Changing an antibody against a lipoyl-binding domain

Our target is the lipoyl-binding domain of the dihydrolipoyllysine-residue succinyltransferase component of the Rickettsia felis 2-oxoglutarate dehydrogenase complex: SVKIIVPSLGESVTEATIAKWYKKEGDPVKTDELLLEIETEKVTLEVNAPCDGTIGKISKTDGANVAVGEEIGEIN

Our starting binder is an antibody Fv: VH: EVQLVESGGGLVQPGGSLRLSCAASGFTFDYDPLHWVRQAPGKGLEWVAYIDIDEHIKSYADSVKGRFTISADTSKNTAYLQMNSLRAEDTAVYYCARLKMDDPGETKRWYWGQGTLVTVSS VL: DIQMTQSPSSLSASVGDRVTITCRASQSESYLYAWYQQKPGKAPKLLIYSAAQLPSGVPSRFSGSGSGTDFTLTISSLQPEDFATYYCQQLSWDLLTFGQGTKVEIK

A model of the two together, with the target as the first chain:
Amino acid sequence: SVKIIVPSLGESVTEATIAKWYKKEGDPVKTDELLLEIETEKVTLEVNAPCDGTIGKISKTDGANVAVGEEIGEIN
Amino acid sequence: EVQLVESGGGLVQPGGSLRLSCAASGFTFDYDPLHWVRQAPGKGLEWVAYIDIDEHIKSYADSVKGRFTISADTSKNTAYLQMNSLRAEDTAVYYCARLKMDDPGETKRWYWGQGTLVTVSS
Amino acid sequence: DIQMTQSPSSLSASVGDRVTITCRASQSESYLYAWYQQKPGKAPKLLIYSAAQLPSGVPSRFSGSGSGTDFTLTISSLQPEDFATYYCQQLSWDLLTFGQGTKVEIK
Repeated sequence: SVKIIVPSLGESVTEATIAKWYKKEGDPVKTDELLLEIETEKVTLEVNAPCDGTIGKISKTDGANVAVGEEIGEIN
Repeated sequence: EVQLVESGGGLVQPGGSLRLSCAASGFTFDYDPLHWVRQAPGKGLEWVAYIDIDEHIKSYADSVKGRFTISADTSKNTAYLQMNSLRAEDTAVYYCARLKMDDPGETKRWYWGQGTLVTVSS
Repeated sequence: DIQMTQSPSSLSASVGDRVTITCRASQSESYLYAWYQQKPGKAPKLLIYSAAQLPSGVPSRFSGSGSGTDFTLTISSLQPEDFATYYCQQLSWDLLTFGQGTKVEIK
């Protein structure tokens, strides 16, 4: 499986908030497909699928505070 | 030499769709983000969207969110801007641009394409 | 919510004049400040990067300065080919922000 992680957000941003997941556990996904939006104090970003697969466990849900590099889900 | 070439512009009616392309040579998209920037006739530059392929992230200006989609095909060294539900205010020249380091240890600088015109009119 | 404000919005000048354009950011951010020259029907051309660095091929009459929130583009002796619109630009992380432009016209 492939981990879904909070991406690098630049030097000054170390944390973000999950704004909204667009996928649920069990959903099929293709590379580049929208997975979720995250918000920082500076920007809102779309995080997209790095590969084809099926959404596995979602470890952090809407509204959760997350750190850069933190695992928030997985693709099987 | 680094080059970016936009294509796909044209005349379209409100509510229509267009897909713009940004073909790159002299570098690959894999390592540096690519931006779309537009300029309405007689107006200034407005950032539209960017994509960071390595980090799998995209971001959009509020004025286009939900209507435009940025993407890339690294095998073709090309980025795209899919524009749906076009409005008269989307009329502009659309440029692709990227920040790239010329030499190791040097400060990054901006490279721009020549632009492609999108006209949204009845 | 980073905004860039240029001053002036336009100016009239003669060949040989010293021209100064200022740009103010709403917040103190990253140091990837750039200045662009744009002529009608053409893409913006990079004049200054990293606040004060000149790309190869840009005439030395162009200079940039500033830090924090305040930045200045100076043309020491205006030439006929310098009549154009000038934009400042900032990159804070991956967010690209532009000033509204300054049109430099022939007097």

HC and LC mark the binder's heavy and light chains, each numbered sequentially. The site centres on the target strand from V43 to N48, with loop residues around it, including P7 to G10, S12, D32, K42 and P50. CDR-H2 lies along the strand, while CDR-L1 and CDR-L3 sit near target K42 and L9. Every structure and outcome we discuss is computed, and none is measured. Each round starts from the best design so far, the parent sequence.

1. We begin with I to N at HC position 57, where isoleucine rests against target P7 and V47. The variant ranks far lower, and the calculation cannot place it reliably. A polar amide probably suits this nonpolar patch poorly.

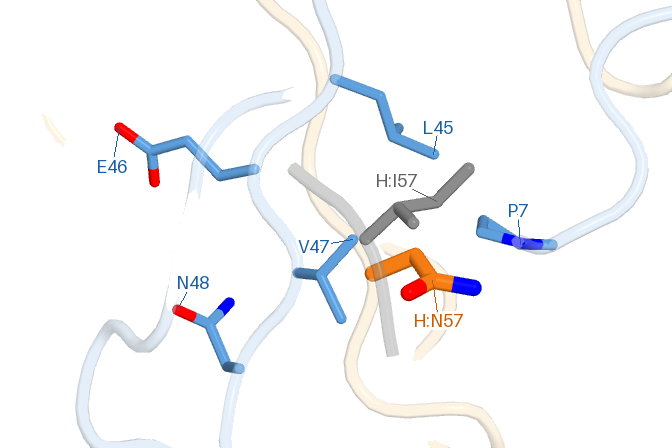
HC I to N at position 57 is shown with the old side chain in gray, the new in orange, and target residues, including P7 and V47, in blue. Only one of the repeated predictions is pictured each time, with dashes for its possible hydrogen bonds; the description keeps to bonds found in a majority of the models.

2. Next we combine I to E at HC position 57 with E to Y at LC position 29, replacing the contact with target P7 and V47 and a salt bridge to target K42. The pair is strongly disfavored by the calculation. No trustworthy arrangement emerges; burying a charge or losing the bridge could each be responsible.

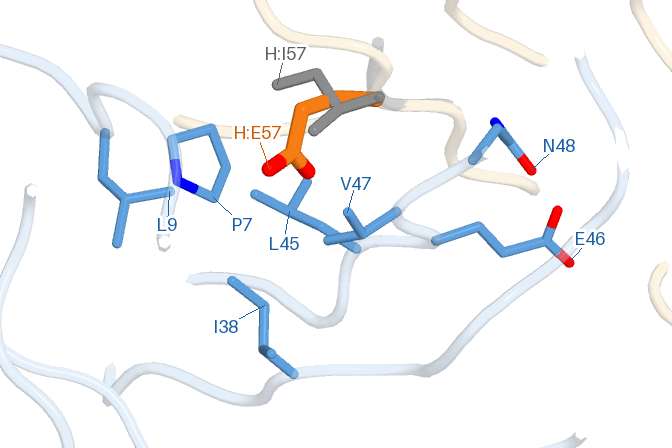
HC I to E at position 57 is laid onto the earlier pose near target P7, L45 and V47.

3. Now take S to D at HC position 59 and L to R at LC position 95. The serine hydrogen-bonds to the backbone of target T44, and the leucine grazes target K42. Predicted affinity falls sharply. With no dependable structure, we can only infer why: aspartate cannot donate a hydrogen bond as serine can, and arginine may repel the lysine.

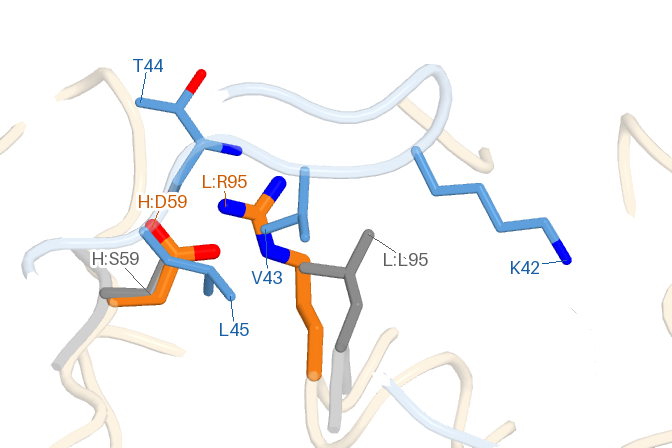
HC S to D at position 59 and LC L to R at position 95 are laid onto the earlier pose beside target K42 to L45.

4. This round makes I to V at HC position 57, beside target P7 and V47, and K to R at HC position 58. The lysine forms a salt bridge with target D32, pairs backbones with E46 and leans on N48. The ranking hardly moves, so the parent sequence stays. Valine keeps only target P7; arginine keeps the backbone bond, moves its salt bridge to target E46 and hydrogen-bonds to N48. Both preserve the original chemistry, which may explain the tolerance.

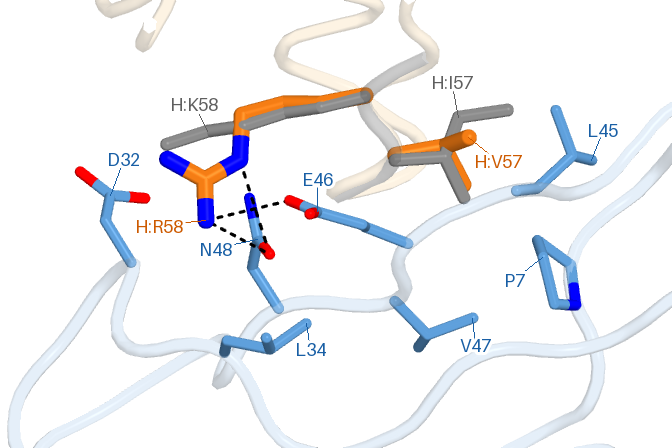
HC I to V at position 57 and K to R at position 58 appear with target P7, D32, E46, V47 and N48.

5. We turn to S to G at LC position 92 and W to F at LC position 93. The serine brushes target K42; the tryptophan covers target L9, G10, V43 and L45 and hydrogen-bonds to the L9 backbone. Predicted affinity is about unchanged, and neither change is kept. Neither new residue holds a stable contact, and HC K58 loses its bridge to target D32. The contacts do not explain why this costs so little.

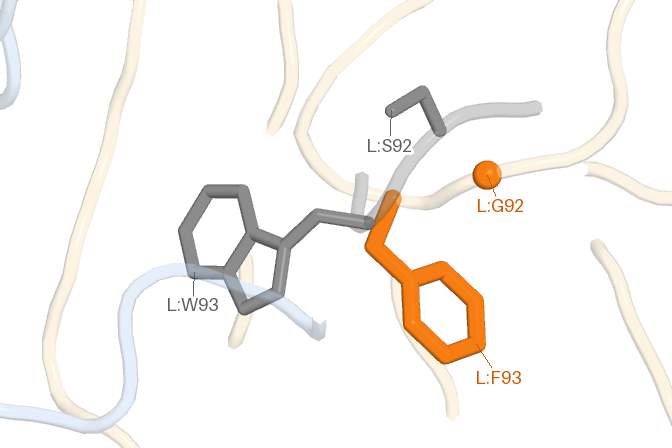
LC S to G at position 92 and W to F at position 93 are shown with the old binder laid onto the new pose and no target residue close enough to draw.

6. Consider S to D at LC position 92, again replacing that marginal contact with target K42. This design ranks higher and becomes the parent sequence. Aspartate lies against the lysine and forms a salt bridge, so charge pairing is the likely benefit. Elsewhere, LC E29 gains contact with target S12, and HC E55 loses its hydrogen bond to the target S8 backbone.

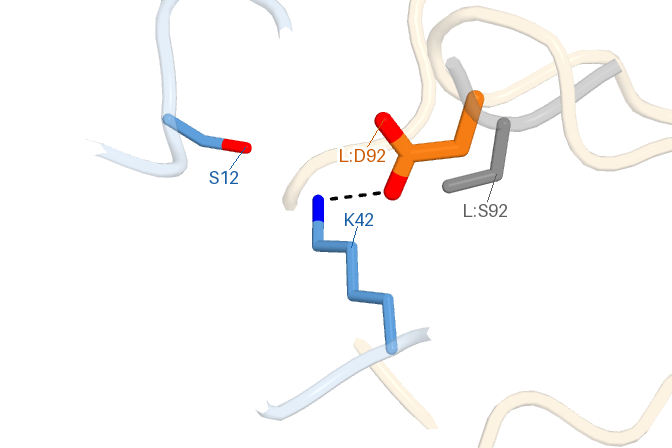
LC S to D at position 92 appears with target S12 and K42.

7. Here we make E to Q at HC position 55 and H to Y at HC position 56. The glutamate now only skims target P7 and S8; the histidine pairs backbones with target N48 and touches P50. Together they are predicted to improve binding, and both carry forward. Glutamine restores the hydrogen bond to target S8, while tyrosine keeps the histidine's contacts and adds packing against target N48. Either could supply the gain.

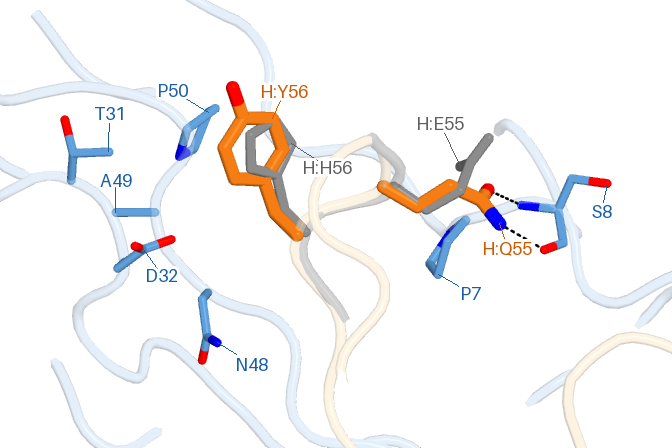
HC E to Q at position 55 and H to Y at position 56 appear with target P7, S8, N48 and P50.

8. K to R at HC position 58 returns, with D to T at HC position 103. The lysine pairs backbones with target E46, and the aspartate has no lasting contact. The variant ranks about level and is set aside. Arginine makes the same backbone bond, which probably does not require lysine, and threonine engages nothing steadily.

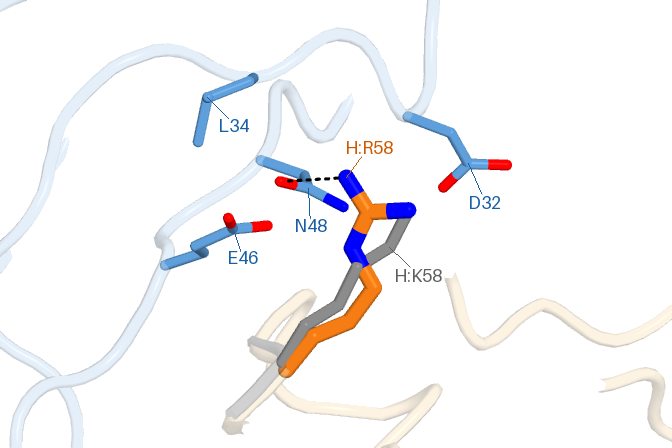
HC K to R at position 58 appears with target D32, L34, E46 and N48.

9. What about Y to D at HC position 56, where the ring lies against target N48 and P50? It ranks far worse. The backbone bond and the contact with target P50 survive, but packing against N48 disappears. Losing the ring probably matters, and nearby target D32 may repel the new charge.

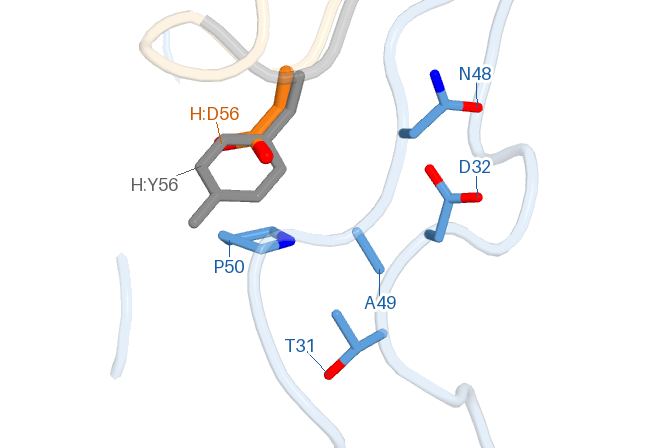
HC Y to D at position 56 appears with target D32, N48 and P50.

10. Now D to T at HC position 103 comes alone, at a residue with no stable target partner. Predicted affinity holds roughly steady, and the parent sequence stands. Threonine finds no partner either, suggesting that this position lies outside the interface.

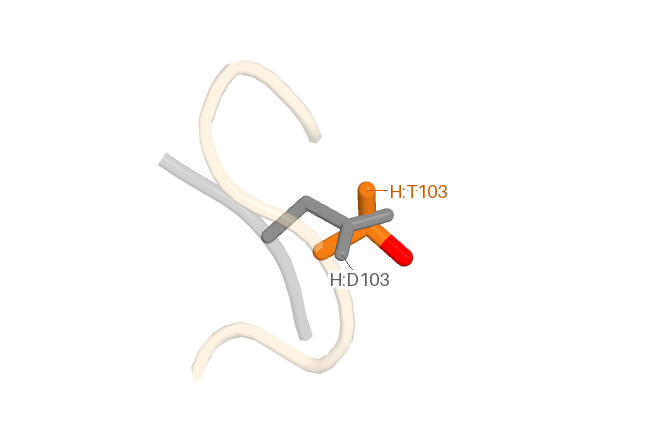
HC D to T at position 103 is shown with no target residue close enough to draw.

11. Next is Y to G at HC position 56, replacing the side chain that meets target N48 and P50. The calculation strongly disfavors it. Only the backbone bond to target N48 remains. Glycine adds no charge, so lost packing is the simplest explanation shared with round 9.

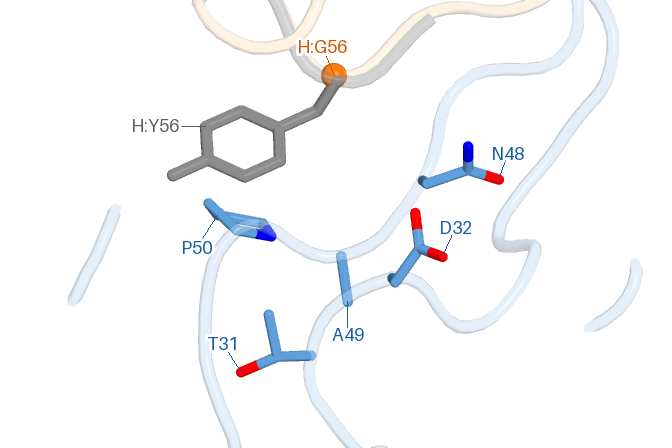
HC Y to G at position 56 appears with target N48, A49 and P50.

12. In CDR-H3 we try D to G at HC position 102 and P to K at HC position 104, where neither residue consistently reaches the target. The design ranks much the same and is not kept. The replacements make no steady contact either, which probably explains the indifference.

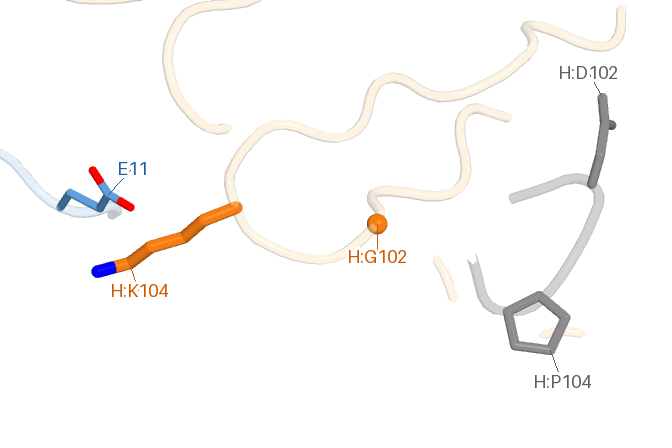
HC D to G at position 102 and P to K at position 104 appear near target E11, with the old binder laid onto the new pose.

13. We pair Y to G at HC position 56 with L to E at LC position 95. The tyrosine contacts target N48 and P50, and the leucine now rests on target K42 and V43. These changes are predicted to impair binding severely, and the complex cannot be modelled with confidence. Glycine alone already costs a great deal, so the glutamate's effect remains unclear.

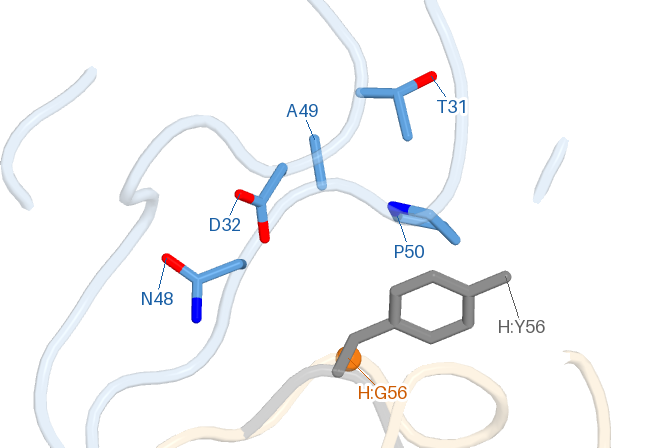
HC Y to G at position 56 is drawn beside target D32, N48 and P50.

14. Now come M to W at HC position 101 and D to L at LC position 94; neither original residue has a persistent target contact. Predicted affinity rises, and both enter the parent sequence. Leucine settles against target V43 and L45, while tryptophan makes no steady contact. Covering that hydrophobic surface is a plausible reason, although no variant separates the two changes.

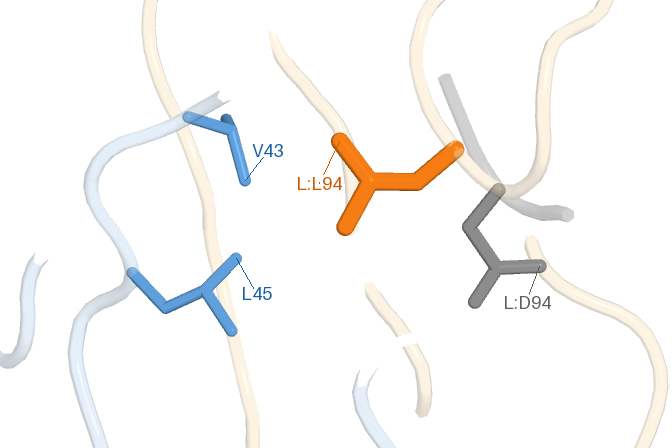
LC D to L at position 94 appears with target V43 and L45.

15. We combine K to R at HC position 58 with W to H at HC position 110. The lysine pairs backbones with target E46 and touches N48; the tryptophan has no regular target contact. This variant ranks lower and is dropped. Arginine keeps the backbone bond and bridges to target D32, and histidine stays unengaged. LC W93 loses packing against target S8 and L45, although contacts appear elsewhere, including LC L94 with target L9. Since earlier arginine variants rank level, an indirect effect of histidine is possible, but it is not isolated.

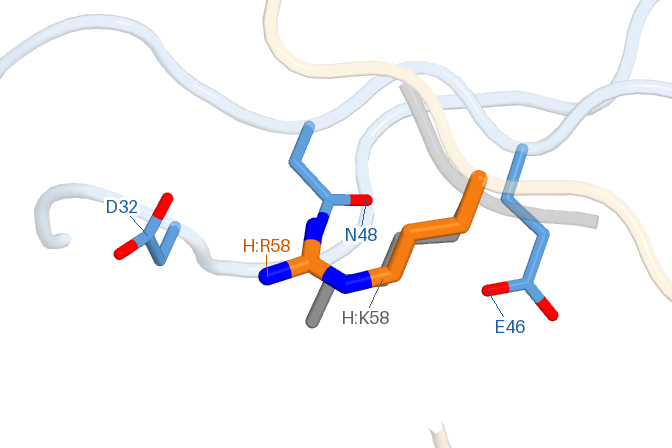
HC K to R at position 58 appears with target D32, E46 and N48.

The best design comes from round 14 and carries HC Q55, Y56 and W101 with LC D92 and L94: VH: EVQLVESGGGLVQPGGSLRLSCAASGFTFDYDPLHWVRQAPGKGLEWVAYIDIDQYIKSYADSVKGRFTISADTSKNTAYLQMNSLRAEDTAVYYCARLKWDDPGETKRWYWGQGTLVTVSS VL: DIQMTQSPSSLSASVGDRVTITCRASQSESYLYAWYQQKPGKAPKLLIYSAAQLPSGVPSRFSGSGSGTDFTLTISSLQPEDFATYYCQQLDWLLLTFGQGTKVEIK

It ranks far higher than the start, and its predicted interface is moderately confident.

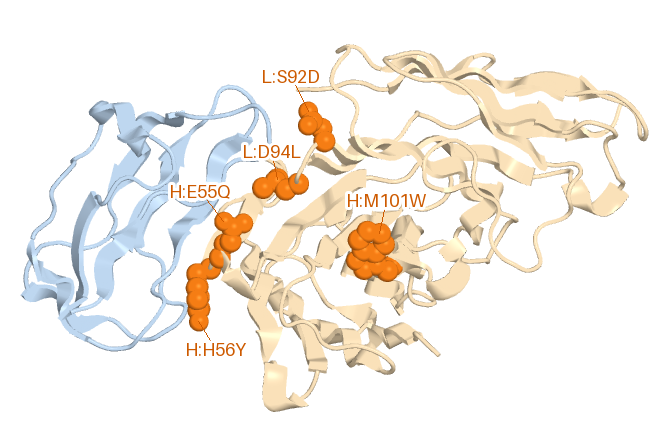
The whole final complex shows the target in pale blue, the binder in pale orange, and side chains that differ from the start as orange spheres.

So what does this target want? The predictions favor a CDR-H2 that pairs its backbone with target E46 and N48, with an aromatic ring at HC position 56 over target N48 and P50 and a branched nonpolar side chain at HC position 57 against target P7. Lysine or arginine appears acceptable at HC position 58. On either side, neutral polar HC Q55 and S59 hydrogen-bond to the target backbone.

On the light chain, the predictions favor negative charge near target K42, supplied by LC D92 alongside LC E29. The best design also covers target L9, V43 and L45 with hydrophobic residues at LC positions 93 to 95, though their individual contributions are unresolved. What the predictions most clearly advise against is a polar side chain at HC position 57, or a small or acidic residue at HC position 56.